Shaping a minibinder against a Nectriaceae methyltransferase

The target is a methyltransferase from Nectriaceae, or possibly one domain of it.

Target sequence: MSSPEVPPRPRTPEELEDPAVRPEDGTIEPDTDSDSSYTKSIEVTDTESLKSSIIEYKWVHGRRFHAYGDGTYWGANDDRQQEAEDLIHELFRIVLDGKLYQSPIGENPQNILDVGCGTGIWAIDMADLHPSAEVVGVDLSPIQPNFVPLNCRFEVDDINKEWTYPDNKFDFIHLRYMTGTVPNWKDLLQKAQRYLKPGGWIEHVELWGNAMSDDGTMTEDSPLKTWVRIFDQIGEKIGNPFFWDPVEAFQEAGLQNISERKVKVPIGTWPKNKDLKQWGAWNRQFLMQGLEGFSIRGLTELLGWEYEKAQVFLVDMRKELLNPSLHSYVLVTAVWGQKPLE

Starting binder: MDIKVEPDEEELKGLTEEEKKELRAVFKVIRLTLIKIKEMGFEGVLEMQFKLIYYTINVIIEKDEKKLTGEILVRNKKTKKIKIYVYEFEL

The predicted pose of the binder on its target:
């Protein structure tokens, strides 16, 4: 495996430079959204672990989505959106002290489940960190890489259905960045506990899309506030809430020793503090790259907006994300809890 | 004041000569763009994207009366490694 083990943390400016490519007009082209559309050509069907009914795709305004579930899988799954997902992985690590997890799972976990693993980047990093553990990632999207650590494997499945693992198998179950994908979080957490060893840990990590400002620079008519109302409406239509309380869900599911870490993460480089500038840069890049994929299906298919109206709104969103006078942030939470010993 | 925008030497370790050449070249273009913007009366925000053989690079440049900021996201297409550089220059 020639993949690097851990992405390096950002370095300060003024350290890299130089030349040989001088782009003329013809050497710099925008990436096409269809770069990931070749996966629609079903190269993935060569993978025996994939089910054809799950891997059916739908194209909405040049972005790729799951056909399965009649729109309940709201976000795009093409290469462009996967690139945004890799950004949020590193953002979570940076804002959570460089750690992949907060739960006190000990030095020798044996079985780890990554629910909703996306591109698999967390599962791969986790497998590298714990070479004696088996790490399993499960996701609806067959977008994981072919070259992974020996102790890491991926499954394509719908995590809202029955799971196929032995009872009490896992030391640790990790759920990250799954907003809008689960109809009832209490029920999911109760189900997950069946497959967790007594005394094992469940951890939920999320970046919440409801931006806030503490100094009045975000006005009531900000597109960032409209964004929240849009996703409330989408969540209602698909039956999967985008905004909820993870501590409450852990408590209602009967998990014990519940802890929460809550972090303000700037959007953009407006903070004076250099570390917060880095957090804000990562966060803004993530939001900028992911905006269309987060929203275009929901806006057009679920809320009935014309494509042009949706694009005007996304322009307004981009302008707001780039507005240096706006001192906005989102919350990142990590919540972890323990299955009772019995 | 000098605008120095260069790839991190740690980023250059393990790259082929072709990868190094491409990365250095795009950073030179970004540096020259920042120099040009510093000299202009422009204020505002500029976005650029470079889709190259080995890298995809996204750039946000911000300028007001007091500061010039360059934010450079570098993605290696093969390894999927990402690094973000943030440069600030006082005007």

Every structure and every effect on binding described here is a computed prediction, and none has been measured.

The first trial is Arg75Tyr/Lys81Glu, and predicted affinity falls sharply relative to the starting design. Binder Arg75, on the third strand, forms a salt bridge with target Asp86 and hydrogen bonds with Gln289 and the backbone of Glu83. Tyrosine brings no positive charge to this acidic patch, and the variant cannot be placed on the target with confidence. Binder Lys81 has no steady contact to lose, so the arginine is the likelier cause, though an added glutamate nearby may also matter.

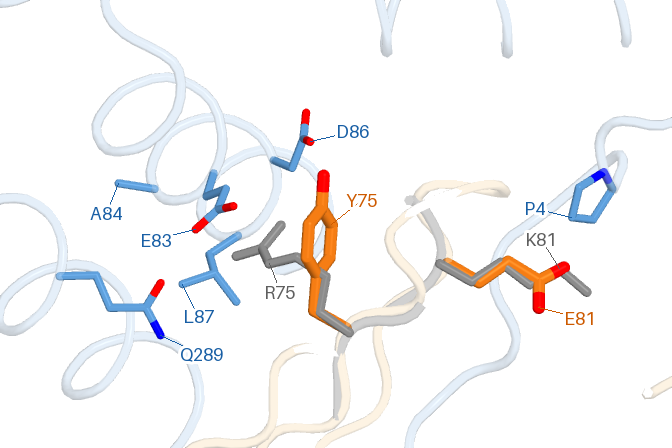
Arg75Tyr/Lys81Glu laid onto the starting pose near target Glu83, Asp86 and Gln289, with old side chains in gray, new ones in orange and target residues in blue. The close-ups each come from a single predicted structure, whose polar contacts are dashed; the description keeps to bonds found in a majority of the models.

With Glu10Tyr, the modelled interaction is essentially unaffected. This binder loop position makes no lasting contact as either glutamate or tyrosine, although the pose shifts. The starting design stays.

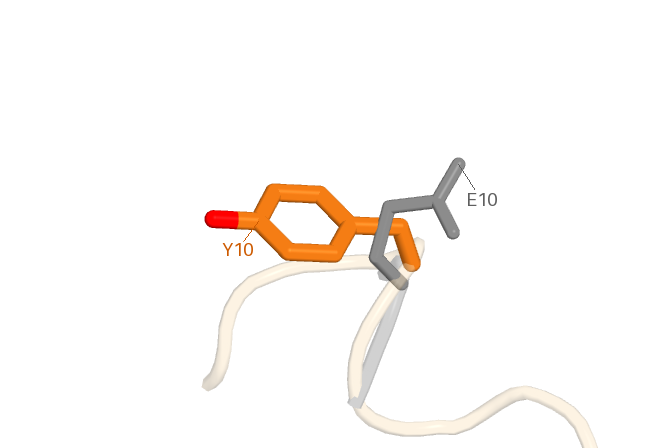
Glu10Tyr, with no target residue close enough to draw.

Glu62Leu is predicted to be about neutral for binding. On the binder's second strand, Glu62 forms a salt bridge with target Arg284. The leucine only grazes Arg284 and Leu322, and the binder adopts a different pose. The bridge seems dispensable, but removing it gains nothing, so Glu62 stays.

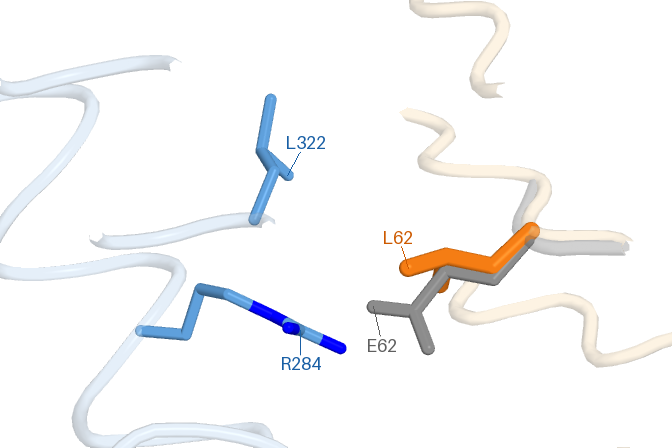
Glu62Leu with target Arg284 and Leu322.

Binding after Lys21Leu/Arg75Asn is predicted to be much weaker. Lys21, in the binder's helix, has no regular partner on the target. Asparagine at 75 can form hydrogen bonds, but it is short and neutral, a poor stand-in for an arginine reaching target Asp86. No reliable pose emerges, and the pair is dropped.

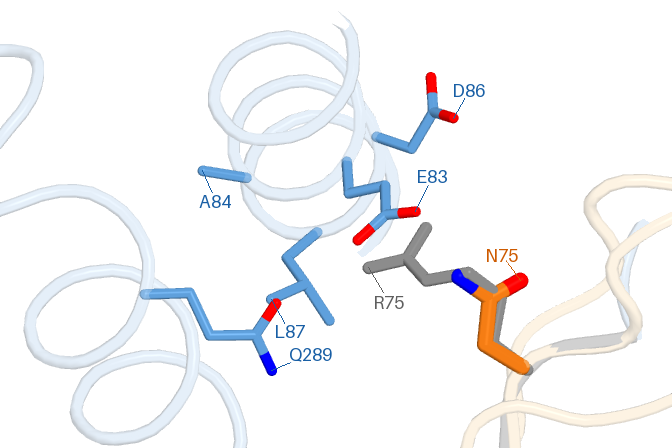
Arg75Asn laid onto the starting pose near target Glu83, Asp86 and Gln289.

Following Leu73Ile/Ile84Ala/Val86Lys, computed affinity drops steeply, and the starting design stands. All three positions lie on the face of the binder's sheet that meets the target. Leu73 rests against target Leu87 and Gln285, Ile84 against Ala281, Trp282 and Gln285, and Val86 against Thr269. The substitutions reshape one hydrophobic side chain, shorten another and make the third charged, and the binder no longer finds a convincing position. Spoiled packing is a plausible reason, but the blame cannot be divided.

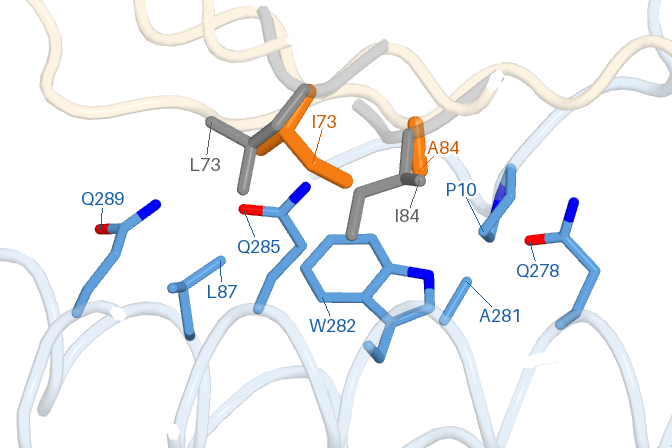
Leu73Ile and Ile84Ala laid onto the starting pose near target Leu87, Ala281, Trp282 and Gln285.

With Glu22Leu/Arg75Asn/Lys81Ile, the predicted interaction suffers badly. Neither binder Glu22 nor Lys81 touches the target consistently beforehand, and afterwards the pose is again uncertain. The variant is dropped. Losing Arg75 is common to three large setbacks, which points to its hold on target Glu83 and Asp86, although it is never changed alone.

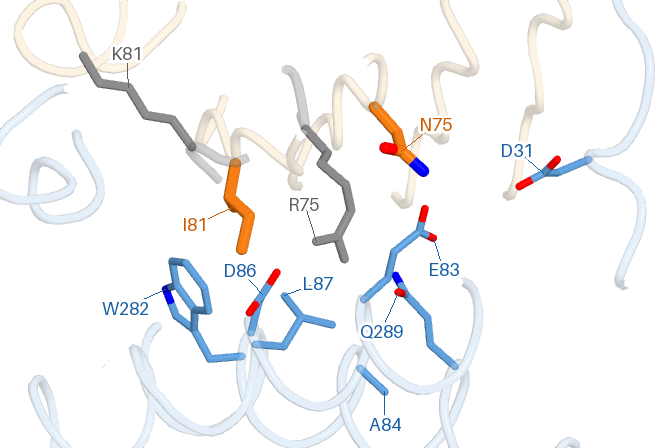
Arg75Asn and Lys81Ile laid onto the starting pose near target Asp31, Glu83, Asp86 and Gln289.

Gln49Lys/Phe50Leu/Lys51Asp is a predicted gain for binding. These first-strand residues start out beside the target's N-terminal stretch: binder Gln49 brushes it, Phe50 leans on Ile28, and Lys51 lies against Glu29 and forms a salt bridge with Asp31. In the shifted pose, Leu50 and Asp51 have no steady partners, and Lys49 sits near target Arg318, a like charge. The contacts do not explain the improvement, but they suggest that gripping this stretch is unnecessary. All three substitutions are carried forward in the best design so far.

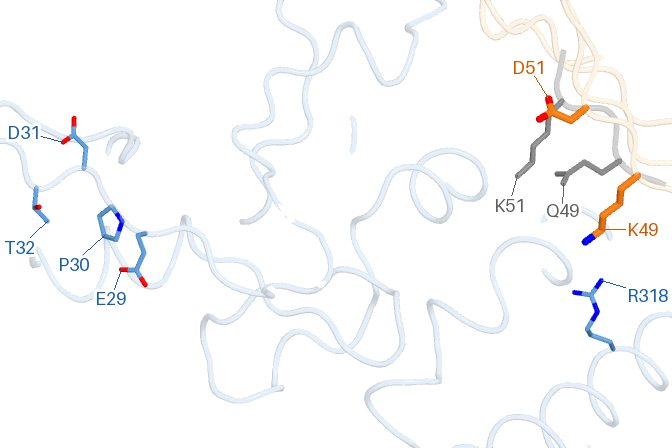
Gln49Lys and Lys51Asp with target Glu29, Pro30, Asp31 and Arg318.

After Glu47Leu, expected binding is about the same. Binder Glu47, on the first strand, had a salt bridge with target Arg318 at the start but by now only skims Met288, Arg318 and Leu322. Leucine settles against Leu322 as the pose shifts. That is a natural hydrophobic pairing, yet it brings no clear advantage and is not kept.

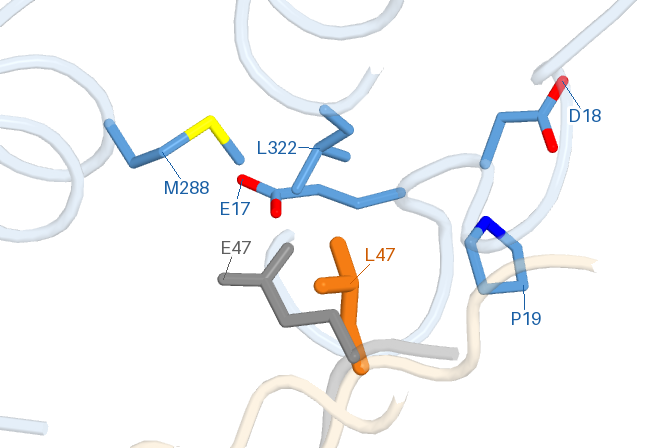
Glu47Leu with target Met288 and Leu322.

Predicted affinity increases with Lys80Arg, compared with the best design so far. On the binder's fourth strand, Lys80 lies against target Thr12. With a shift in pose, the arginine forms a salt bridge with Asp86 instead. Both side chains are positive, so the benefit probably comes from arginine's reach and its flat guanidinium group, which pairs well with a carboxylate. Arg80 is carried forward.

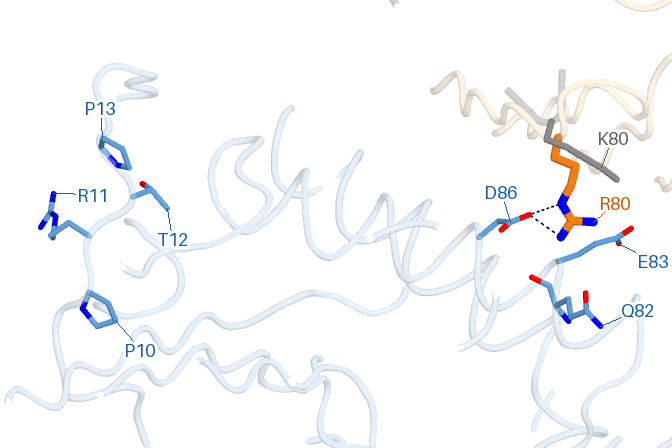
Lys80Arg with target Thr12, Glu83 and Asp86.

The modelled interaction benefits from Ile82Met/Val86Ile, both on the fourth strand. Binder Met82 covers the same target residues as the isoleucine did: Asp86, Leu87 and Trp282. Binder Ile86, one carbon larger than valine, trades the contact with the target's loop residue Thr269 for Lys277, Gln278 and Ala281 on a helix. The pose shifts, binder Asn58 gains a hydrogen bond to target Gln285, and binder Glu88 comes to rest against Lys277. A closer fit along this helix may be the reason, though neither substitution is tested alone. Both join the best design so far.

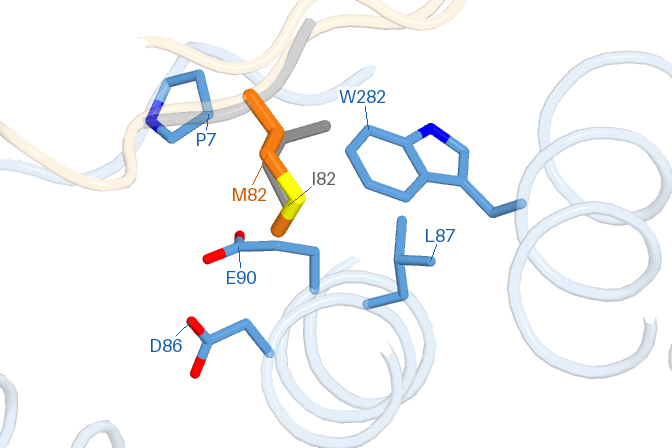
Ile82Met with target Asp86, Leu87 and Trp282.

Glu11Leu/Arg75Ala is a predicted loss for binding and is not kept. Binder position 11, in a loop, stays clear of the target in both forms. Arg75 by now forms salt bridges with target Glu83 and Asp86, and alanine reaches neither, which is the likely cost. The decline is smaller than in earlier trials that replaced Arg75, and the binder still finds a pose, perhaps because the strengthened interface cushions the loss.

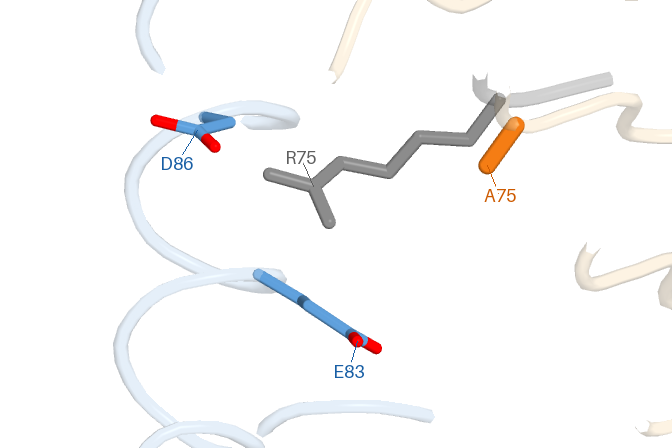
Arg75Ala with target Glu83 and Asp86.

Computed binding after Asp64Asn is much the same. The substitution removes a negative charge from the binder's second strand, but neither side chain engages the target steadily. The pose shifts, and Asp64 stays.

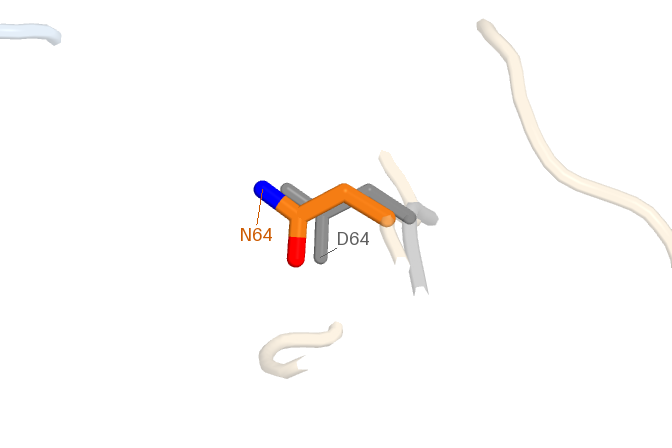
Asp64Asn, with no target residue close enough to draw.

Following Leu73Ala/Arg80His/Glu88Leu, predicted affinity falls far below that of the best design so far. Binder Ala73 still touches target Gln285 but no longer reaches Leu87. His80 lies against target Asp86 and hydrogen bonds to it, but histidine is mostly neutral and the salt bridge is gone. Leu88 gives up both the salt bridge and the packing with target Lys277.

The pose shifts too. Binder Arg75 loses its bridge to target Glu83, and binder Asn58 its hydrogen bond to Gln285. New links from binder Lys49 to Glu83 and Gln289, and from Asn58 to Glu83, evidently do not compensate. Any of the three substitutions could be responsible, and none is kept.

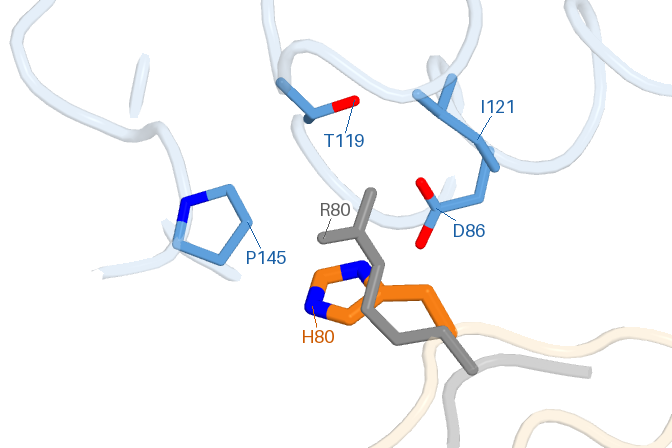
Arg80His with target Asp86, Thr119 and Ile121.

With Ile37Val/Lys38Asn/Glu62His, the expected interaction is largely unaffected. Positions 37 and 38, in the binder's helix, have no steady target contact before or after. In a shifted pose, binder His62 rests against target Pro324 in place of the glutamate's salt bridge with Arg284. As with leucine here, losing the bridge appears to cost little, and the best design so far stands.

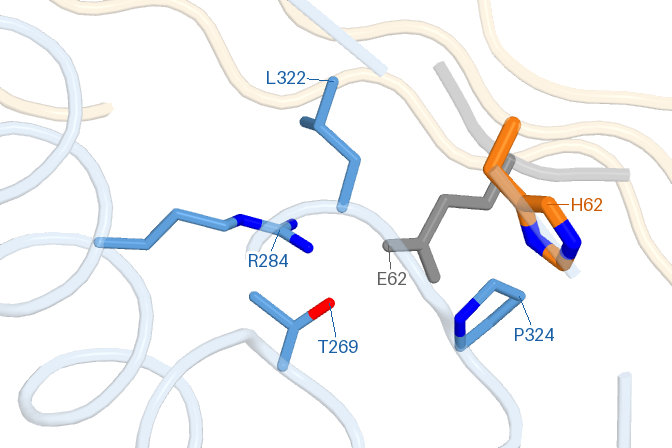
Glu62His with target Arg284, Leu322 and Pro324.

Glu43Lys is close to binding-neutral in the prediction and is not kept. It reverses a charge in a binder loop that makes no lasting contact either way. The pose shifts and binder Arg75 loses its salt bridge with target Glu83, so that particular pairing may matter less than the one with Asp86.

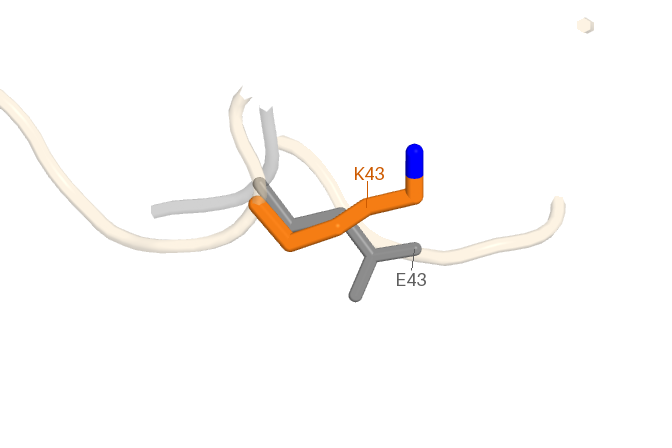
Glu43Lys, with no target residue close enough to draw.

The best design overall carries Gln49Lys/Phe50Leu/Lys51Asp/Lys80Arg/Ile82Met/Val86Ile. It is predicted to bind far better than the starting design, with a confidently modelled interface.

Final binder: MDIKVEPDEEELKGLTEEEKKELRAVFKVIRLTLIKIKEMGFEGVLEMKLDLIYYTINVIIEKDEKKLTGEILVRNKKTRKMKIYIYEFEL

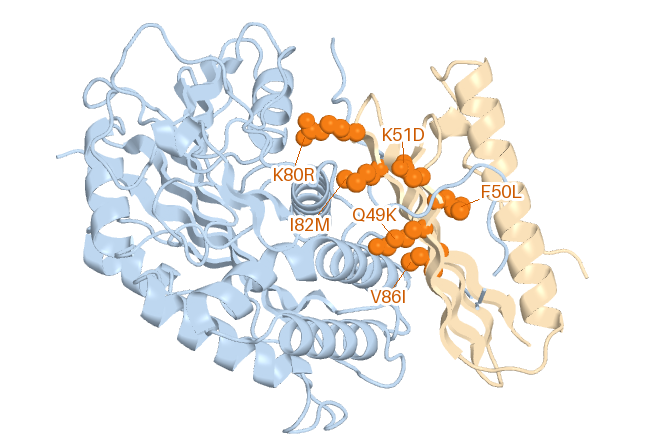
The final complex, with the target in pale blue, the binder in pale orange and side chains that differ from the start as orange spheres.

For this target, the predictions favor a binder sheet laid across helices, with its third and fourth strands doing most of the work. The acidic patch at target Glu83 and Asp86 calls for long, positive side chains. Arginine at binder position 80 outperforms lysine, and every variant lacking Arg75 fares worse.

Beside that patch, the predictions favor substantial hydrophobic side chains: binder Leu73 and Met82 over target Leu87, Met82 and Ile84 against Trp282, and Ile84 and Ile86 along the helix bearing Ala281. Polar contacts surround them, with binder Glu71 pairing with target Arg284 and Gln285, Asn58 with Gln285, and Glu88 with Lys277. Binder Val45 and Ile60 cover target Leu322 at the edge. These roles rest on contacts and combined substitutions rather than individual tests.

The changes to avoid are those that remove the positive charges facing target Asp86, and probably those that shrink or charge the hydrophobic center or strip the acid facing Lys277. Binder positions 47 and 62 tolerate the alternatives tried, contact with the target around Ile28 to Asp31 appears optional, and the loop substitutions tried away from the interface offer no predicted gain.